The target was the circularly permuted BMC domain of EutL, a bacterial microcompartment shell protein from Clostridium perfringens. Its site spanned helix, strand and loop, mixing hydrophobic side chains with acidic ones.

The target sequence: GFVSANEDDSICYYAQCVSRTGSYLSKTAGIREGEALAYLVAPPLEAMYALDAALKAADVEMCEFFAPPTETNFAGALLTGSQSACKAACDAFAEAVQSVASNPLGF

The starting binder, an antibody Fv: VH: EVQLVQSGAEVKKPGSSVKVSCKASGGTSRSYSISWVRQAPGQGLEWMGGIIPILETPNYAQKFQGRVTITADESTSTAYMELSSLRSEDTAVYYCARSKLPIFAKLSSWGQGTLVTVSS VL: NFMLTQPHSVSESPGKTVTISCTRSSGSITLSDVYWYQQRPGSAPTTVIYRNNERPSGVPDRFSGSIDSSSNSASLTISGLKTEDEADYYCQSEDLLKMHSVFGGGTKLTVL

Structure prediction before any mutation:
């Protein structure tokens, strides 16, 4: 589920790696069978910063961009790549959100 | 705009189960959620649970944990809610609703509702 | 999960202003966004306010939303009341860490 990045729970994010082996998603999403997904969501400012970090940290491709402004005050992306690349992307995203939450003025 | 069409009304006996379907047409985003919300006669809206289909993991309200199963079939653009061990107090209109983003708030599209009546 | 408490009913005359409150029982109201729905008899709900104070296309600007941190509540305000505003109104928010949605108990608005 969502994870809090700060003490007052005012910044929450979602970063999940999902293994995909189903042929339906491979055909409709343009994802090779057996590839993984990285599902990344945070508030718009944090998401844009953290998504950039995730894309730089791992060999992943963007399947869908949840572009701000959004109706739910969240943004992010759906990424695909190897299982290890998606894990690295999730870790980089989470670390970047936490970094922004702990140092909002350093941005 | 996404349209949600639900299966028809059902009459069930106590102790049985009901499975309501919700078929989406329009919209191609993979980053959406489906919620199930019920409304007993003369009562308010009650969130039962939801699913983010690409994640294949449902979330259930504590009240319904153990009795409700929510699933989705992306190949047919259809979500399902199954409620087991039915009681008379489960008589309600059951709605599916969809958010454009993968959270269970901001329910922008609603199905027409499915009346489930539980009686002996 | 927290609860959202609304008055059971409110009433006011056409042309006047009504405010419907939505008070959160635990945790700050500011931790997640508040949404408002209108439901007429026999119909599914429709959104009138999202993200605390934003209006969807087609919703008149006489509908407004606000947050009050000191009372830990959200409010829906309808000015210039019209008879077609007579409906049930629900607030909603999410417990993000549990990924559970919460509705208020609903408020019946009567326009006299």
């Amino acid at each position: 589920g969502f994870v809090s990045a700060n003490e007052d729970d005012s910044i929450c994010y979602y970063a999940q790696c999902v293994s995909r082996t189903g042929s339906y998603l491979s055909k409709t999403a343009g994802i090779r069978e057996g590839e993984a997904l990285a599902y990344l969501v945070a508030p718009p400012l944090e998401a844009m910063y953290a998504l950039d970090a995730a894309l730089k940290a791992a060999d992943v491709e963007m399947c869908e961009f949840f572009a701000p402004p959004t109706e739910t005050n969240f943004a992010g992306a759906l990424l695909t790549g190897s299982q290890s690349a998606c894990k690295a992307a999730c870790d980089a995203f989470a670390e970047a959100v936490q970094s922004v939450a702990s140092n909002p003025l350093g941005f | 705009e996404v349209q949600l069409v639900q299966s028809g009304a059902e009459v069930k006996k106590p102790g049985s189960s009901v499975k309501v379907s919700c078929k989406a047409s329009g919209g191609t985003s993979r980053s959406y959620s489906i919620s199930w919300v019920r409304q007993a006669p003369g009562q308010g809206l009650e969130w039962m649970g939801g699913i983010i289909p690409i994640l294949e993991t449902p979330n259930y309200a504590q009240k319904f944990q153990g009795r409700v199963t929510i699933t989705a079939d992306e190949s047919t653009s259809t979500a399902y809610m199954e409620l087991s061990s039915l009681r008379s107090e489960d008589t309600a209109v059951y709605y599916c609703a969809r958010s454009k983003l993968p959270i269970f708030a901001k329910l922008s599209s609603w199905g027409q509702g499915t009346l489930v009546t539980v009686s002996s | 999960n927290f609860m959202l408490t609304q008055p059971h009913s409110v009433s006011e005359s056409p042309g006047k202003t009504v405010t419907i409150s939505c008070t959160r029982s635990s945790g700050s109201i500011t931790l997640s966004d508040v949404y408002w729905y209108q439901q007429r008899p026999g119909s599914a709900p429709t959104t009138v306010i999202y993200r605390n104070n934003e209006r969807p296309s087609g919703v008149p600007d006489r509908f407004s939303g606000s947050i009050d941190s000191s009372s830990n509540s959200a409010s829906l305000t309808i000015s210039g009341l019209k008879t077609e505003d007579e409906a049930d109104y629900y607030c909603q928010s999410e417990d993000l860490l549990k990924m559970h949605s919460v509705f208020g108990g609903g408020t019946k608005l009567t326009v006299l």

Nothing was measured in a laboratory: every structure and outcome came from a computational model. Numbering runs sequentially along each chain. Binder residues are marked heavy or light, and all others belong to the target.

At the start, heavy CDR-H1 and CDR-H2 lay near Glu64, Leu78 and Tyr39, CDR-H3 reached Phe66 and the loop around Glu71, and light CDR-L3 covered the target's N-terminus. Each variant was made from the best design so far and ranked against it.

## Variant 1: light 96

We begin with light p.Leu96Tyr in CDR-L3, which increased predicted affinity. Like the leucine, the tyrosine rested against Phe2 and Phe74, while neighbouring light Leu97 gained contact with Asp9 and Cys12. An aromatic ring may fit these phenylalanines better than a branched chain. The change was carried forward.

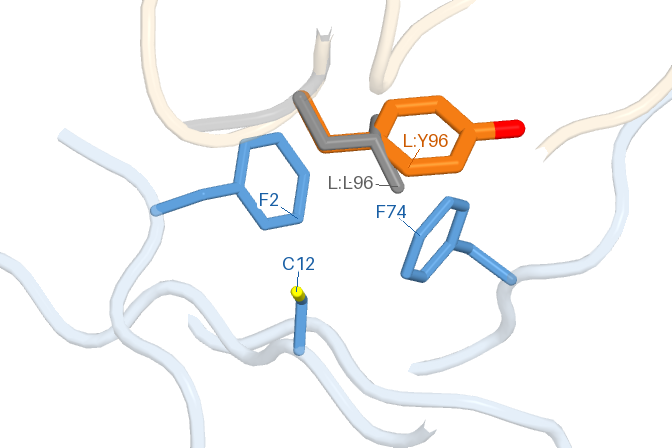
Light p.Leu96Tyr beside Phe2, Cys12 and Phe74, with the old side chain gray, the new one orange and target residues blue. In every panel, a dashed line is a polar contact in that particular model; the discussion ignores those that don't recur across predictions.

## Variant 2: heavy 30

Heavy p.Arg30Ile, in CDR-H1, was computed to be favorable. The arginine had touched Thr28 and Ala29, hydrogen-bonded to the Cys63 backbone and formed a salt bridge with Glu64. Isoleucine gave up those polar links and settled against Ala29 and Leu78. Covering this hydrophobic spot was perhaps worth more than a charge pair competing with water. This change also stayed.

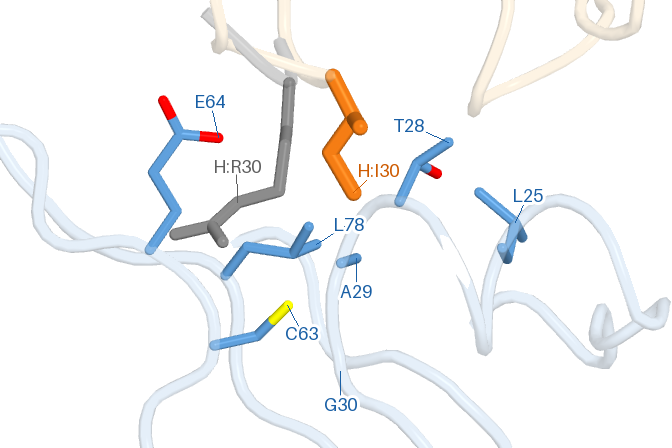
Heavy p.Arg30Ile among Thr28, Ala29, Cys63, Glu64 and Leu78.

## Variant 3: heavy 31, 101 and 103

Together, heavy p.Ser31Ala, p.Leu101Pro and p.Ile103Pro made the design far less likely to bind, by the model. The pose shifted. Heavy 31 lost Glu64 and Phe66, and heavy 101 left Phe66 and only grazed Tyr24 and Tyr39. Heavy 103 lost Phe2 but found Phe66 and backbone hydrogen bonds to Thr70 and Thr72. Prolines restrict the backbone and may have reshaped CDR-H3, although no change was isolated.

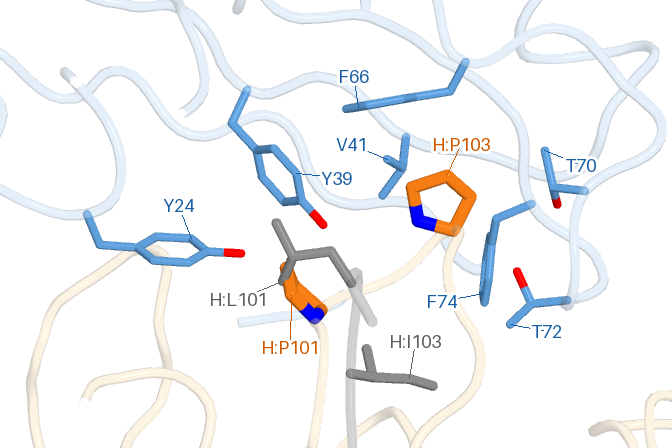
Heavy p.Leu101Pro and p.Ile103Pro near Tyr39, Phe66 and Thr72, with the old binder laid onto the new pose.

## Variant 4: heavy 100, light 97 and 99

With heavy p.Lys100Asp, light p.Leu97Lys and light p.Met99Thr, predicted affinity decreased. Heavy 100 lost its salt bridge to Glu71. Light 97 traded broad contact along the N-terminal loop for a salt bridge with Asp9, and light 99 kept Phe2 but lost Gly1 and Tyr14. The reduced nonpolar contact could have mattered, as could placing an acid near Glu71.

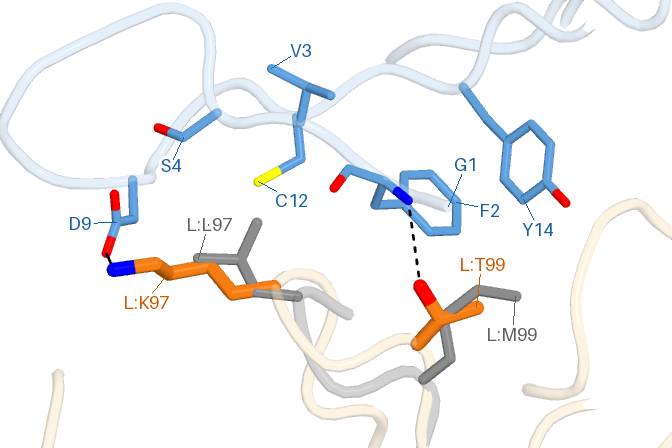
Light p.Leu97Lys and p.Met99Thr with Phe2, Asp9 and Tyr14.

## Variant 5: heavy 54 and 103, light 96

The combination of heavy p.Ile54Leu, heavy p.Ile103Leu and light p.Tyr96Leu was computed to be unfavorable. Heavy 54 exchanged Leu37 for Leu25, and heavy 103 moved from Thr72 and Phe74 to Tyr14 and Tyr39. Light 96 touched Cys12 and Phe74 but held Phe2 only through the backbone. Undoing the first variant's change plausibly explained some of the loss.

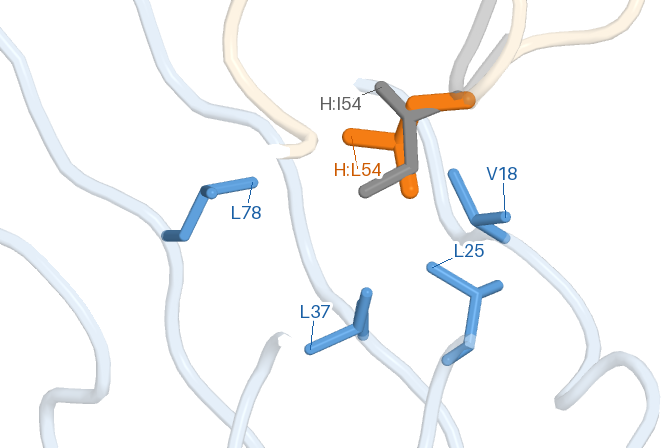
Heavy p.Ile54Leu among Val18, Leu25, Leu37 and Leu78.

## Variant 6: heavy 54

Heavy p.Ile54Trp, in CDR-H2, lowered predicted affinity slightly. Tryptophan kept the isoleucine's partners, Leu37 and Leu78, and added Leu25 and Tyr39. However, heavy Ser29 lost Glu64, heavy Ser31 lost Phe66 and heavy Leu55 lost Tyr14. The bulky ring may have made room at its neighbours' expense.

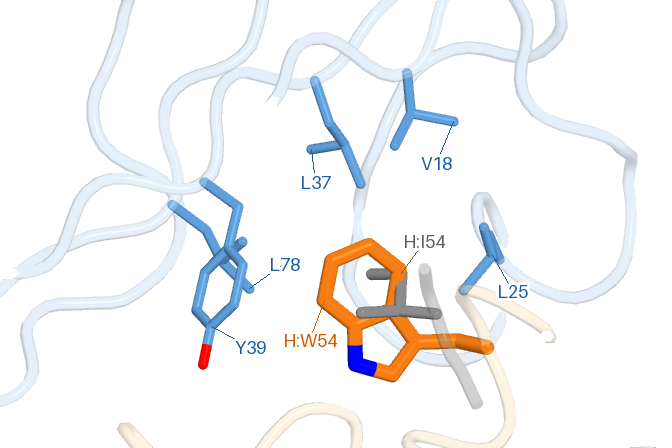
Heavy p.Ile54Trp with Leu25, Leu37, Tyr39 and Leu78.

## Variant 7: light 33

Light p.Asp33Gln, in CDR-L1, left predicted affinity about the same. A hydrogen bond to the Asn73 backbone gave way to simple contact with that residue, suggesting that the bond was replaceable. The aspartate stayed.

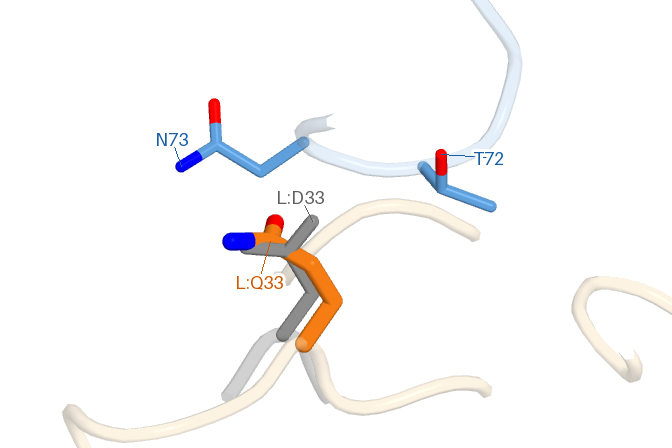
Light p.Asp33Gln beside Thr72 and Asn73.

## Variant 8: heavy 29

Heavy p.Ser29Arg was computed to be roughly neutral and was not kept. In CDR-H1, the serine's hydrogen bond to Glu64 became a salt bridge. The cost of ordering a long side chain and stripping away its water may have cancelled the added attraction.

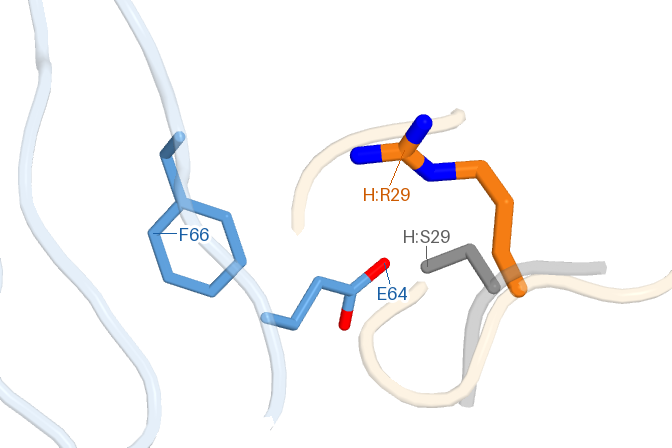
Heavy p.Ser29Arg near Glu64 and Phe66.

## Variant 9: light 99

After light p.Met99Trp, the model found binding less likely. Both residues lay against Gly1, Phe2 and Tyr14, so the local contacts did not explain the result. Farther away, heavy Ile54 lost Leu78 and heavy Pro102 lost Val41, hinting that a rigid ring in CDR-L3 disturbed the wider fit.

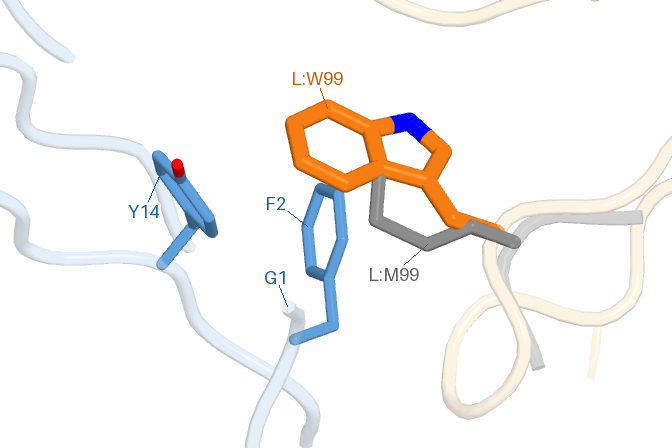
Light p.Met99Trp with Gly1, Phe2 and Tyr14.

## Variant 10: heavy 100

Heavy p.Lys100Pro made little difference to predicted affinity. The salt bridge from this CDR-H3 position to Glu71 disappeared, and the proline met Thr72 instead. That bridge seemed dispensable, perhaps because heavy Lys106 could also pair with Glu71. The best design so far kept its lysine.

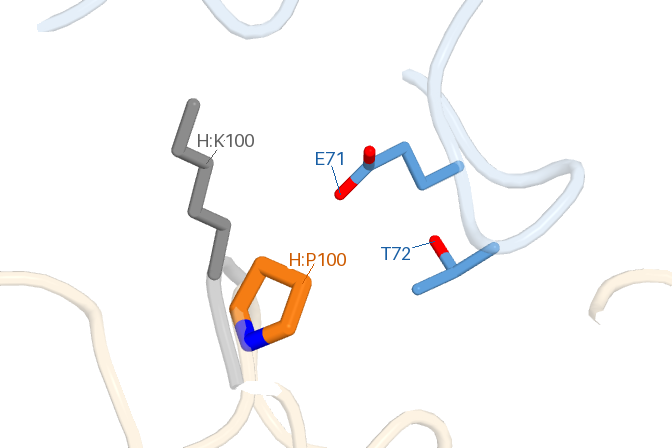
Heavy p.Lys100Pro beside Glu71 and Thr72.

## Variant 11: heavy 101 and 102, light 97

Heavy p.Leu101Ile, heavy p.Pro102Leu and light p.Leu97His left the design about as likely to bind, by the model. Heavy 101 retained Phe66 and added Val41, while heavy 102 extended from Val41 to Phe2, Tyr14 and Tyr39. Light 97 lost Cys12 but hydrogen-bonded to Ser4, Asp9 and the Phe2 backbone. Gains and losses may have balanced, and none of these changes was kept.

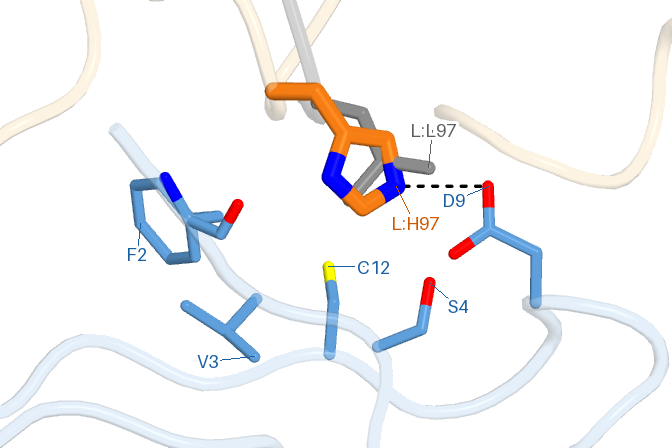
Light p.Leu97His along Phe2, Val3, Ser4, Asp9 and Cys12.

## Variant 12: heavy 101

Heavy p.Leu101His decreased predicted affinity sharply. Leucine had leaned on Phe66, but with histidine the model could not place the antibody reliably, leaving no new contacts to interpret. Alongside the earlier isoleucine and proline combinations, this suggested a need for a hydrophobic side chain without proline's backbone constraint.

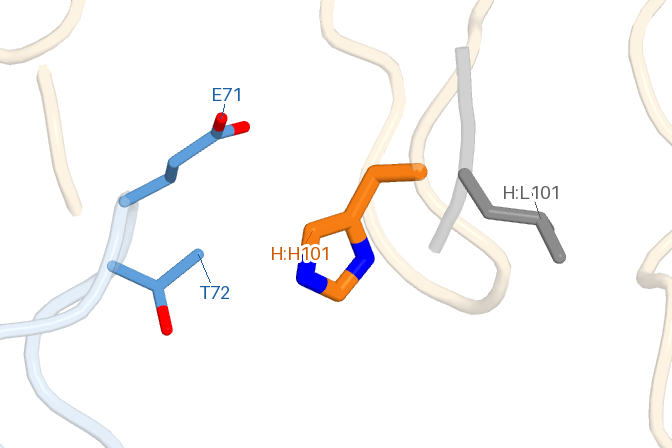
Heavy p.Leu101His near Glu71 and Thr72, with the old binder laid onto the new pose.

## Variant 13: heavy 103

Heavy p.Ile103Ala had almost no computed effect. Isoleucine had touched Phe2, Thr72 and Phe74, whereas alanine made no lasting contact. A side chain could evidently look well placed yet contribute little, though new contacts elsewhere, such as heavy Ile54 with Leu25, may have compensated. The isoleucine remained.

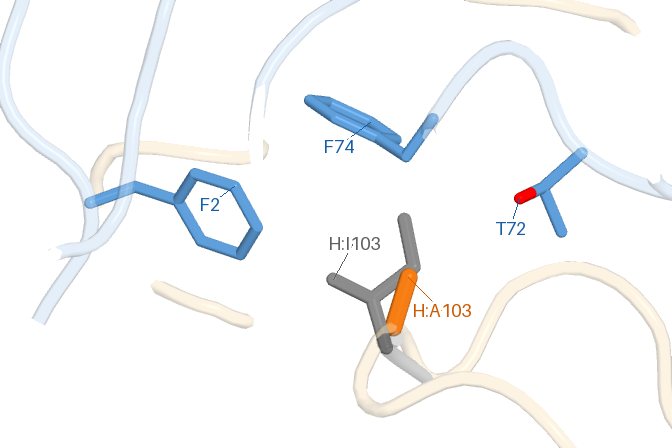
Heavy p.Ile103Ala with Phe2, Thr72 and Phe74.

## Variant 14: heavy 31, 58 and 106

Heavy p.Ser31Ala, p.Pro58Thr and p.Lys106Leu were together computed to be slightly favorable and were carried forward. Heavy 31 kept Phe66 without its hydrogen bond to Glu64, and heavy 106 stayed against Glu71 without its salt bridge. Neither residue at heavy 58 engaged the target consistently. The contacts offered no clear reason for the gain, and no single change could take the credit.

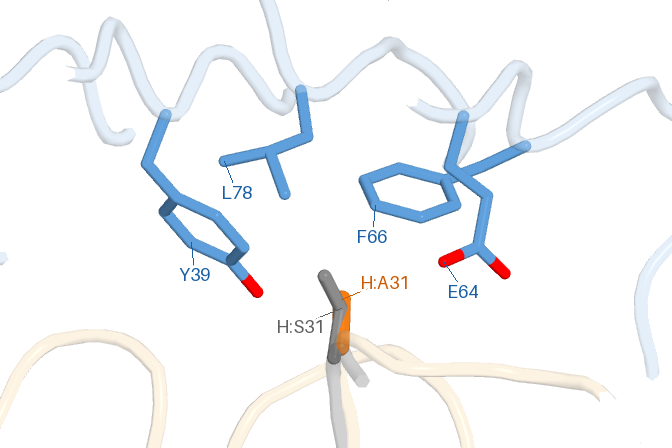
Heavy p.Ser31Ala among Tyr39, Glu64, Phe66 and Leu78.

## What the predictions favored

Variant 14 was the best overall, with far higher predicted affinity than the start and a confidently modelled interface. It carried light p.Leu96Tyr with heavy p.Arg30Ile, p.Ser31Ala, p.Pro58Thr and p.Lys106Leu.

Its sequence: VH: EVQLVQSGAEVKKPGSSVKVSCKASGGTSIAYSISWVRQAPGQGLEWMGGIIPILETTNYAQKFQGRVTITADESTSTAYMELSSLRSEDTAVYYCARSKLPIFALLSSWGQGTLVTVSS VL: NFMLTQPHSVSESPGKTVTISCTRSSGSITLSDVYWYQQRPGSAPTTVIYRNNERPSGVPDRFSGSIDSSSNSASLTISGLKTEDEADYYCQSEDYLKMHSVFGGGTKLTVL

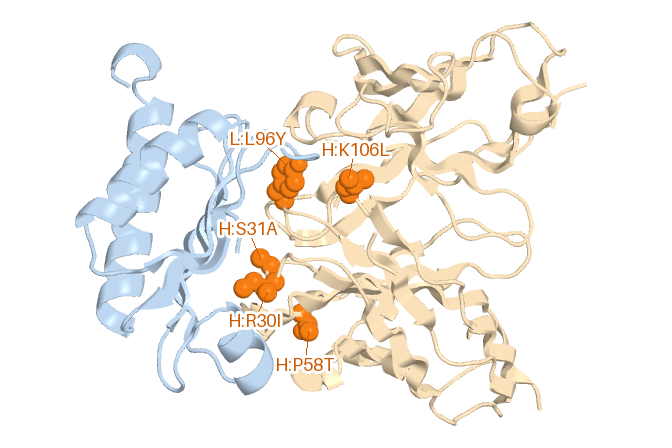
The whole final complex, with the target pale blue, the binder pale orange and side chains that differ from the start as orange spheres.

Against this target, the predictions favored well-fitted hydrophobic contact. The clearest preferences were an aromatic ring at light 96 against Phe2 and Phe74, a branched nonpolar residue at heavy 30 against Ala29 and Leu78, and an aliphatic side chain such as leucine at heavy 101 against Phe66. Isoleucine at heavy 54 and methionine at light 99 were preferred to tryptophan, the former only slightly.

Individual salt bridges to Glu64 or Glu71 appeared to count for little, and heavy 103 tolerated a small side chain. The predictions argued against histidine at heavy 101, extra bulk at heavy 54 or light 99 and, less certainly, paired prolines at heavy 101 and 103 or trading CDR-L3's nonpolar contacts for charge.